Interviewer: The target is an HTH crp-type domain-containing protein from the Asgard group, possibly a single domain of it: MTMIQELLLVNITKNCFSTYSSRLIFTLISKSDFCTRNELADWTGFSSITISRYVQEFGKASLIENAPGIVYLSDFGKKVFESLGDLFQKEIEIANNINYDL

The starting antibody Fv, with each chain numbered sequentially, is: VH: EVQLQESGPGLVQPSQSLSITCTVSGFSLSDYSVHWVRQSPGKGLEWLGVIEDNGDLWYNAAFISRLSISKDNSKSQVFFKMNSLQTNDTAIYFCVRIQPGERGFGYWGQGTLVTVSA VL: DVLMTQTPLSLPVSLGDQASISCRSSQTFQTSNGTNLLEWYLQKPGQSPKLLIYKVSNRASGVPDRFSGSGSGTDFTLKISRVEAADLGVYYCFQVNKDTNTFGGGTKLEIK

Backbone model:
């Protein structure tokens, strides 16, 4: 990983993944393959407003694709999630315990 | 119980506009997107567009120049407007919601027939 | 735009026959994990469409195991191992991608 790539990941982390809520939402999008905003709200207990705000911010950073009615990681977002794997460890553990079939 | 119901004009003359209202119950429009689909003898099912829970809009490119979707969350209503109708716009128009888990279109309105005739 | 072409347009069968319906896309459509968001619907006369298959090969709740979906890339198939009267109607494939959603043109399954 080059110095420029490391600085990009630091900026993305600061701008997009600074809160527990942002990291959990991004992790759930990754682990579900694709999901709806309603599912994210149901899984986390976060408000629809909170979900929509973070999804919008992830979209602005090109971390997700907004398809009609669903969201999923972009190719770039997948690379970021893999590159920052240690950052998301706690959220991955939480996501593994969520009942996705509610 | 999740329900969607379309209300439309039935008969429309060419070049005029179509307005359809979808009234929903059993869920909040702030929580779910509503899609529009039509069915015609010539083309079968066609996806027309979606208004998302947060109000974001996506339109089928073939219709984007003449289609407008909006909603009023407090009234549980979604509004569909299509301009410049022609006879090949004759179809049954549906509002549709996804079903949880499988995320396919599991909840359909009964459909409203719109006939475009001179 | 992703165009979905179904063949055949009409498929006459006898009850108990195996039926096979093809859906072909004009280009690939996959999530970043390689998942095709491809669905199959059945519309019986006088009814709204019903979801049969999602994600290429997963049967929706309540769908009998005589329905199976398969495919990859641009080529997808729905098979019905033993056609029953309840299976008659029009079958549609449907795809979701980042740019658009598209139905296929439909395949009418009817009695020979």
């Amino acid at each position: 990983m080059t110095m420029i790539q490391e600085l990009l990941l630091v900026n993305i982390t600061k701008n997009c993944f600074s809160t527990y809520s942002s990291r959990l939402i991004f992790t759930l999008i990754s682990k579900s393959d694709f999901c709806t905003r309603n599912e994210l709200a149901d899984w986390t207990g976060f408000s629809s407003i909170t979900i929509s705000r973070y999804v919008q911010e992830f979209g602005k950073a090109s971390l997700i694709e907004n398809a009609p009615g669903i969201v999923y990681l972009s190719d770039f977002g997948k690379k970021v999630f893999e590159s920052l794997g240690d950052l998301f460890q706690k959220e991955i553990e939480i996501a593994n315990n969520i009942n996705y079939d509610l | 119980e999740v329900q969607l119901q379309e209300s439309g004009p039935g008969l429309v003359q060419p070049s005029q506009s179509l307005s359809i209202t979808c009234t929903v119950s059993g869920f909040s429009l702030s929580d779910y997107s509503v899609h529009w689909v039509r069915q015609s003898p010539g083309k079968g099912l066609e996806w027309l567009g979606v208004i998302e829970d947060n109000g974001d809009l996506w339109y089928n490119a073939a219709f984007i120049s003449r289609l407008s979707i909006s909603k009023d969350n407090s009234k549980s209503q979604v509004f569909f407007k299509m301009n410049s109708l022609q006879t090949n716009d004759t179809a049954i128009y549906f509002c549709v919601r996804i079903q949880p888990g499988e995320r396919g279109f599991g909840y359909w309105g009964q459909g409203t027939l719109v006939t475009v005739s001179a | 735009d992703v165009l979905m072409t179904q063949t055949p347009l009409s498929l006459p069968v006898s009850l108990g026959d195996q039926a096979s319906i093809s859906c072909r896309s004009s280009q690939t459509f996959q999530t970043s994990n390689g998942t095709n968001l491809l669905e199959w619907y059945l519309q019986k006369p006088g009814q709204s469409p019903k979801l049969l298959i999602y994600k290429v090969s997963n049967r929706a709740s309540g769908v009998p195991d005589r329905f199976s979906g398969s495919g990859s890339g641009t080529d997808f198939t729905l098979k019905i191992s033993r056609v029953e009267a309840a299976d008659l109607g029009v079958y549609y494939c449907f795809q979701v991608n980042k740019d658009t959603n598209t139905f296929g043109g439909g395949t009418k399954l009817e009695i020979k």

Designer: All structures and effects here are computed, and none has been measured in an experiment.

Interviewer: The first round swaps two light-chain residues, L:T31S/L:N33S. What happens?

Designer: The variant is predicted to bind worse, so the starting design remains the template. In CDR-L1, L:T31 hydrogen-bonds to the target's D33 and rests against Y72, while L:N33 hydrogen-bonds to the target's K78. Serine is polar but smaller, and may not reproduce those contacts. With no reliable pose for the variant, that is only an inference.

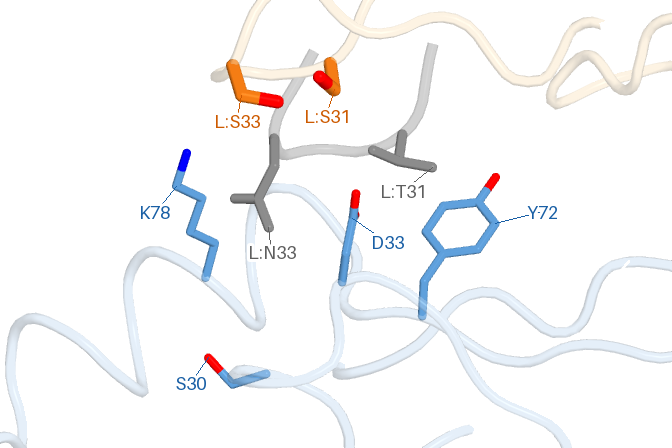
L:T31S/L:N33S overlaid on the earlier pose near S30, D33, Y72 and K78, with old side chains gray, new ones orange and target residues blue. Only one of the repeated predictions is pictured each time, with dashes for its possible hydrogen bonds; the text counts only contacts that most of the models share.

Interviewer: And H:I98F, in the heavy chain?

Designer: Predicted affinity is lower. H:I98, in CDR-H3, lies against the target's T36. A rigid aromatic ring may be too bulky there, though the model cannot place this variant with confidence.

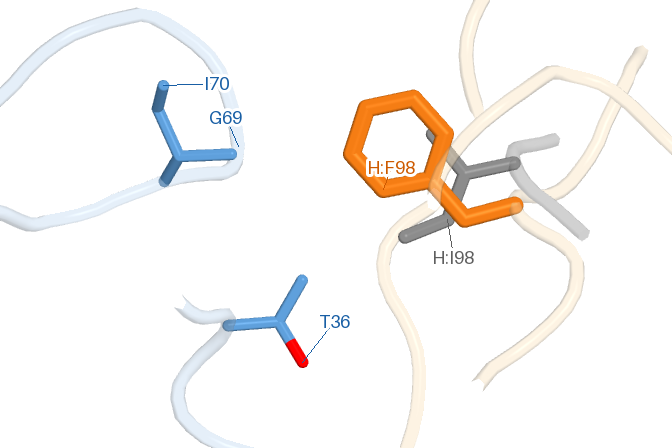
H:I98F with target T36, G69 and I70.

Interviewer: What about L:T31I/L:S32F?

Designer: The pair is predicted to be harmful. Isoleucine lacks the hydroxyl L:T31 offers to D33. L:S32 hydrogen-bonds to the target's L73 backbone, touches D75 and reaches K78 through its own backbone, so phenylalanine brings bulk into a polar spot. The new pose is uncertain, and either swap could be responsible.

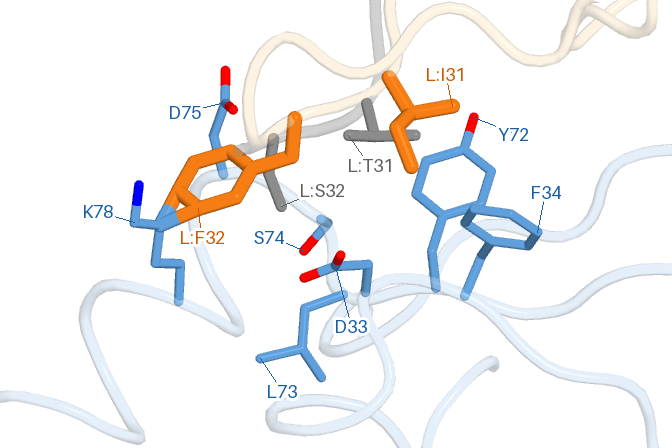
L:T31I/L:S32F with target D33, F34, Y72, L73, S74, D75 and K78.

Interviewer: How does H:W58M fare?

Designer: It is predicted to bind better and becomes the template. The CDR-H2 tryptophan covers the target's N66, A67 and P68, and methionine keeps A67 and P68. H:H35 now also meets P68, although H:D31 loses its backbone hydrogen bond to the target's N38. A slimmer, flexible hydrophobic side chain may let the heavy chain settle around the proline.

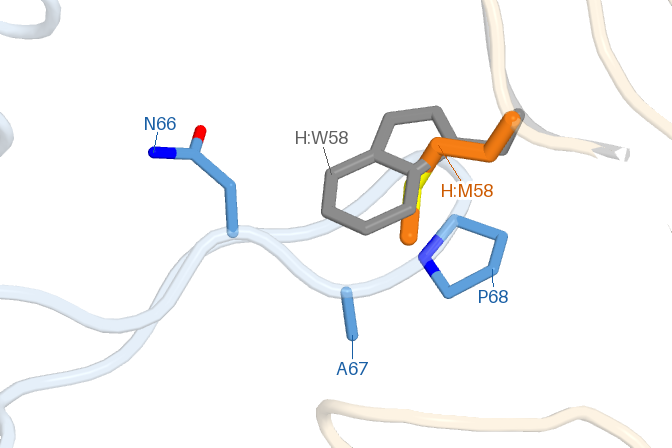
H:W58M with target N66, A67 and P68.

Interviewer: From there, what does H:M58Y/L:N97G do?

Designer: It is much less likely to bind, by the model, and yields no trustworthy pose. Tyrosine puts a stiff ring back where methionine meets A67 and P68. L:N97, in CDR-L3, only grazes those residues and Y72, but glycine could loosen its loop. The two effects cannot be separated.

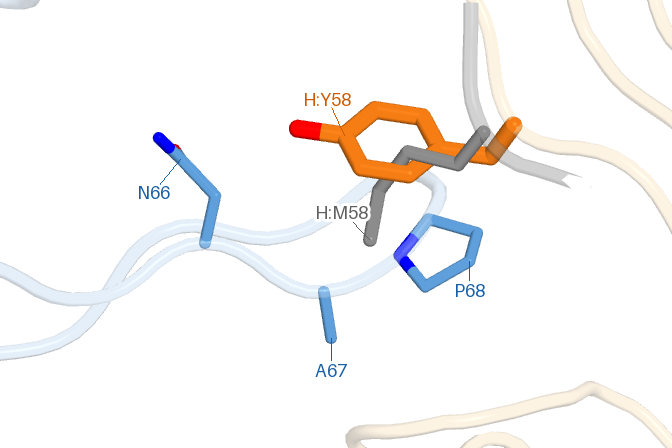
H:M58Y with target N66, A67 and P68.

Interviewer: And H:Y32S/H:R103I?

Designer: Predicted affinity is far lower. H:Y32, in CDR-H1, leans on N38 and hydrogen-bonds to it. H:R103, in CDR-H3, lies along the target's F34 and E39, with a hydrogen bond to the F34 backbone and a salt bridge to E39. Serine gives up the ring and isoleucine the charge. Either loss might matter, but there is no dependable pose to check.

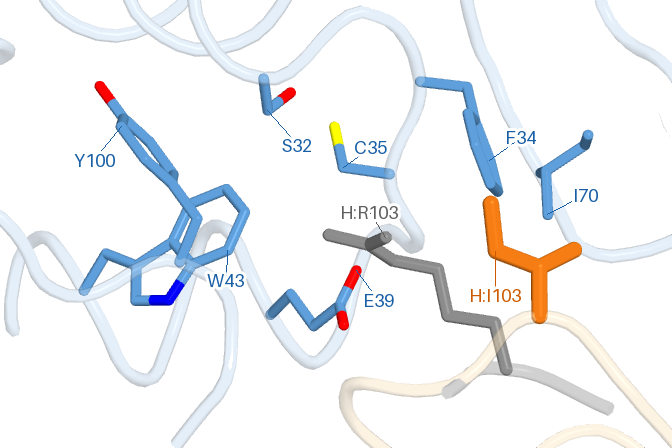
H:R103I overlaid on the earlier pose, with target S32, F34, C35, E39, W43, I70 and Y100.

Interviewer: What comes of L:L37I/L:N97S?

Designer: This design is predicted to bind far better and takes over as the template. Its direct contacts hardly explain why: L:I37 sits against F34 as leucine does, and L:S97 is as peripheral as the asparagine. Elsewhere, L:N33 gains contact with D33, L:K98 forms a salt bridge with the target's E65, and L:D99 makes a backbone-to-backbone hydrogen bond with N66. The light-chain loops may sit more favorably, but neither swap can claim the gain alone.

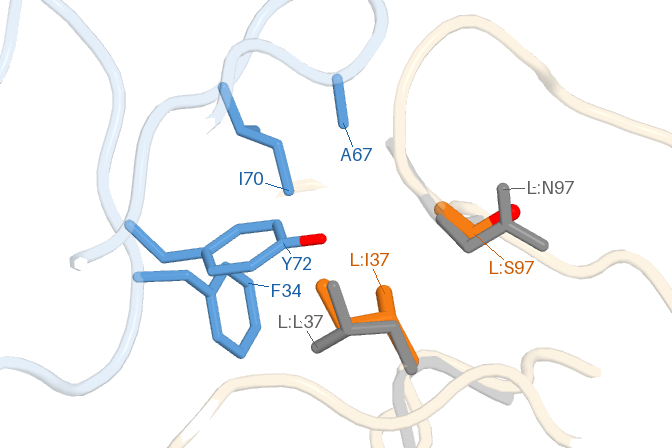
L:L37I/L:N97S with target F34, A67, I70 and Y72.

Interviewer: What about H:Y32F?

Designer: That swap is predicted to be helpful, and it joins the template. Phenylalanine keeps the ring against N38 and drops the hydrogen bond. Perhaps the hydroxyl's bond does not repay the cost of taking it out of water.

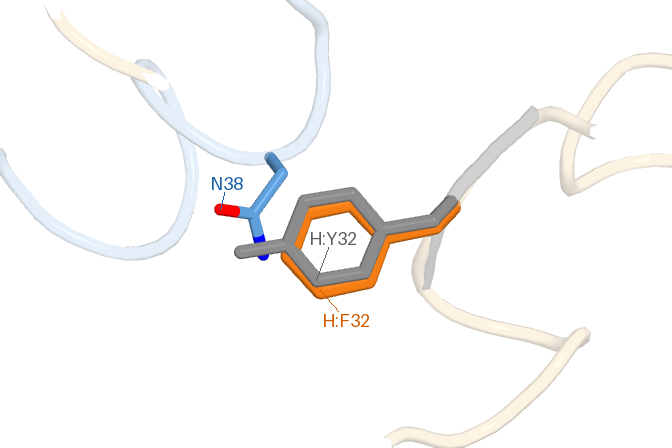
H:Y32F with target N38.

Interviewer: And L:T31I on its own?

Designer: By the model, it is less likely to bind. Isoleucine keeps Y72 and adds F34, but cannot hydrogen-bond to D33. L:K55 picks up a salt bridge to D33, while H:E52 loses one to the target's R37 and H:I98 leaves G69. Extra hydrophobic contact appears to be a poor trade for threonine's bond.

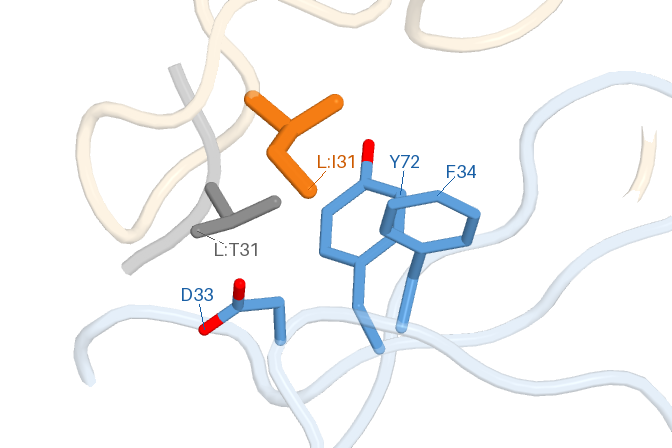
L:T31I with target D33, F34 and Y72.

Interviewer: How about L:T35V, in the same loop?

Designer: It is predicted to bind worse. Valine has nearly threonine's shape, with a methyl replacing the hydroxyl. It touches D33 and F34, but the hydrogen bond to D33 disappears, as does the one from L:T31. L:N33 gains a bond to the target's S30 backbone, apparently without compensating. The aspartate seems to need polar partners.

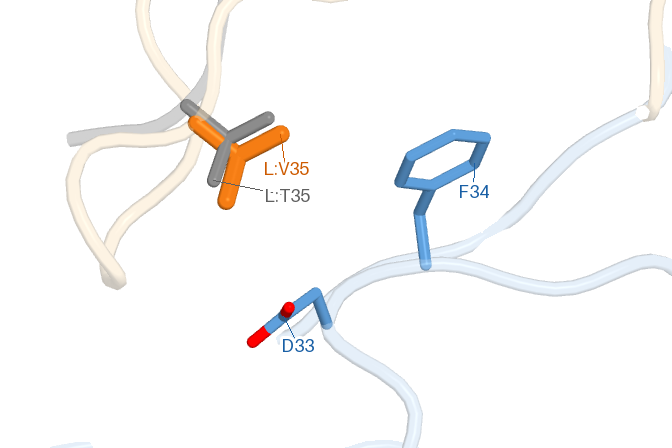
L:T35V with target D33 and F34.

Interviewer: What does the model make of H:H35W/L:S32I?

Designer: The combination is predicted to be very harmful, and its binding position is unresolved. In the template, H:H35 touches P68, and L:S32 bonds to the L73 backbone and to K78. Both replacements are larger, so crowding at either site is plausible.

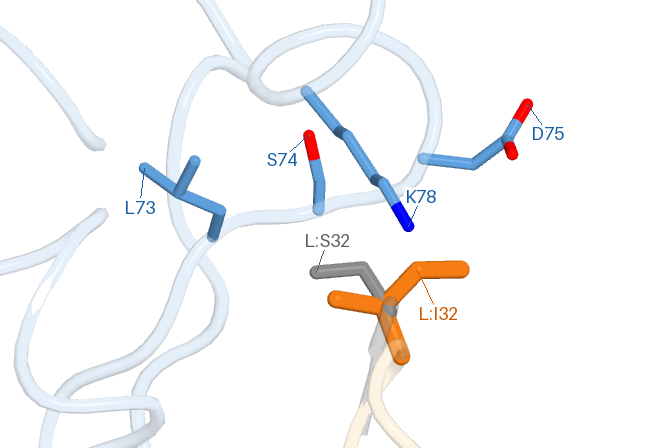
L:S32I with target L73, S74, D75 and K78.

Interviewer: And H:R103Y/L:I37V?

Designer: Predicted affinity falls sharply. H:R103 by now bonds to the backbones of the target's F34 and Y100, contacts C35 and keeps its salt bridge to E39. Tyrosine cannot supply that charge, and valine shortens the side chain against F34. Both pairs that remove this arginine fare badly, which suggests it matters, but neither isolates it or gives a credible pose.

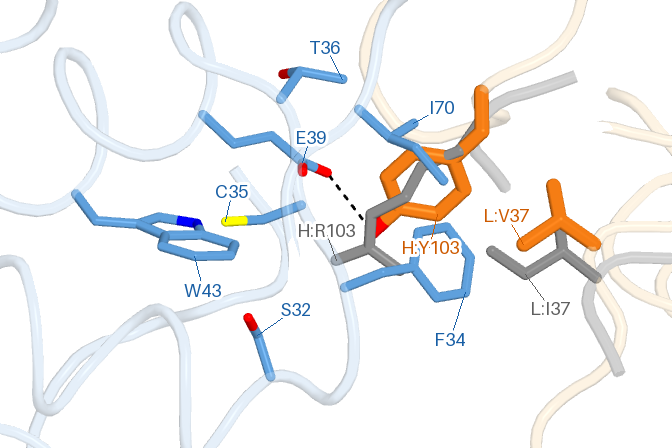
H:R103Y/L:I37V with target S32, F34, C35, T36, E39, W43 and I70.

Interviewer: What happens with L:I37M?

Designer: It is predicted to bind much worse. Methionine keeps F34 and extends to the target's I70 and Y72. Meanwhile H:I98 trades G69 for T36, H:P100 loses E39, and L:N33 no longer lies against D33. The longer side chain may nudge neighboring loops out of place, so touching more of the target need not help.

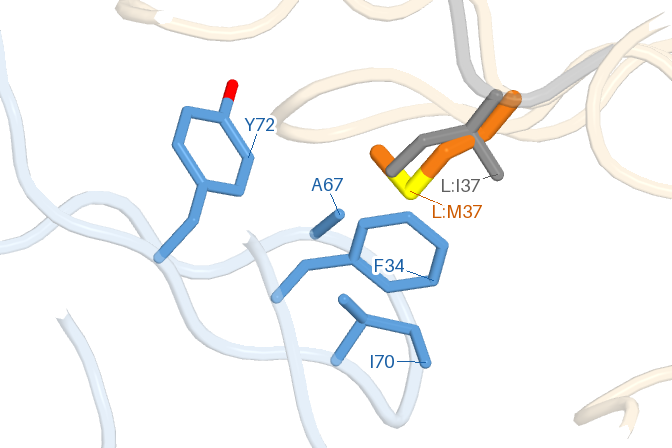
L:I37M with target F34, A67, I70 and Y72.

Interviewer: And H:G101N?

Designer: The model rates it less likely to bind. This CDR-H3 glycine hydrogen-bonds to E39 through its backbone. Asparagine loses that bond and merely brushes the target's D101 and L102. H:P100 also leaves E39, and H:R103 leaves C35. Glycine probably permits a loop shape that a side chain disturbs.

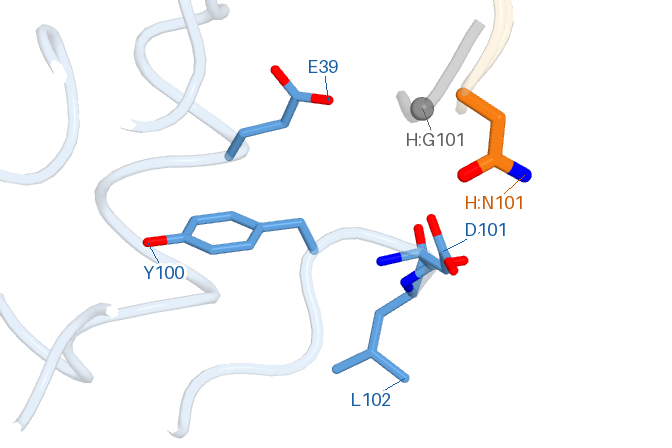
H:G101N with target E39, Y100, D101 and L102.

Interviewer: What about L:S32G/L:N101T?

Designer: Predicted affinity is higher, making this the new template. L:G32 bonds to L73 backbone to backbone but gives up K78, while L:T101 touches P68 as the asparagine does. L:N33 now rests on K78 and bonds to the S30 backbone, and L:I37 reaches Y72. Some contacts go, including the hydrogen bond from H:D31 to the target's S48. Glycine may help CDR-L1 settle, though the threonine could equally contribute.

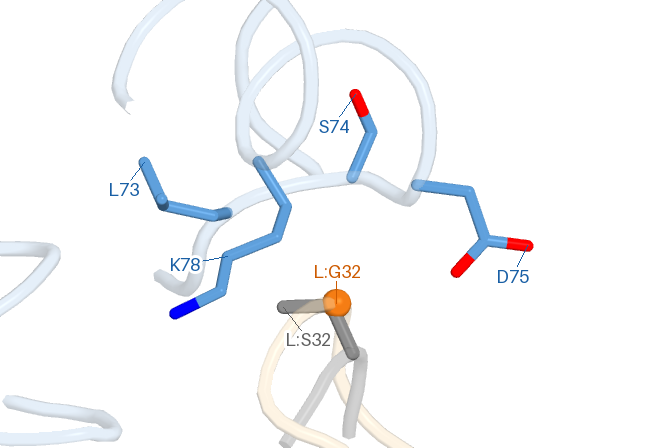
L:S32G with target L73, S74, D75 and K78.

Interviewer: Which design is best overall?

Designer: That one, carrying H:Y32F/H:W58M/L:S32G/L:L37I/L:N97S/L:N101T. It is predicted to bind far better than the start, with a confidently modelled interface. Its sequence is: VH: EVQLQESGPGLVQPSQSLSITCTVSGFSLSDFSVHWVRQSPGKGLEWLGVIEDNGDLMYNAAFISRLSISKDNSKSQVFFKMNSLQTNDTAIYFCVRIQPGERGFGYWGQGTLVTVSA VL: DVLMTQTPLSLPVSLGDQASISCRSSQTFQTGNGTNILEWYLQKPGQSPKLLIYKVSNRASGVPDRFSGSGSGTDFTLKISRVEAADLGVYYCFQVSKDTTTFGGGTKLEIK

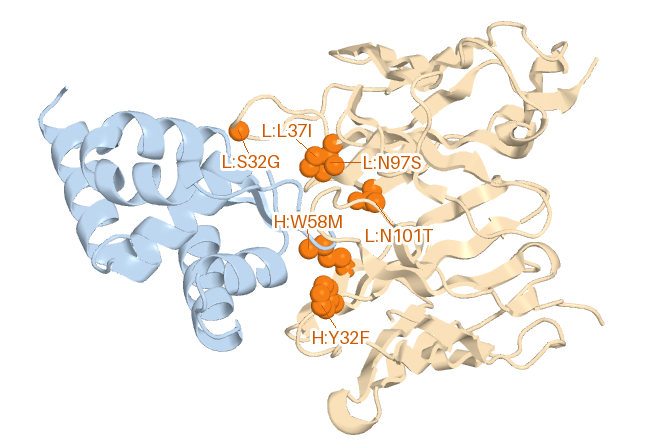
The final complex, with the target pale blue, the binder pale orange and the changed side chains as orange spheres.

Interviewer: So what does this target want from a binder?

Designer: The predictions favor polar partners around its D33, supplied by L:T31, L:N33 and L:T35, beside a compact hydrophobic L:I37 against F34 and Y72. They favor a flexible H:M58 at P68, which H:H35, H:W47, H:V50 and L:T101 also surround, and a plain aromatic ring at H:F32 against N38. The best design pairs H:D53 with R37 and H:R103 with E39, and keeps glycine at H:G101, where the backbone meets E39.

They disfavor hydrophobic replacements for the threonines at D33, a longer side chain at L:I37 and a ring at H:I98. Less certainly, because the evidence comes from paired swaps, they favor keeping the H:R103 arginine and avoiding bulk at L:G32, where the loop meets the target's L73 backbone.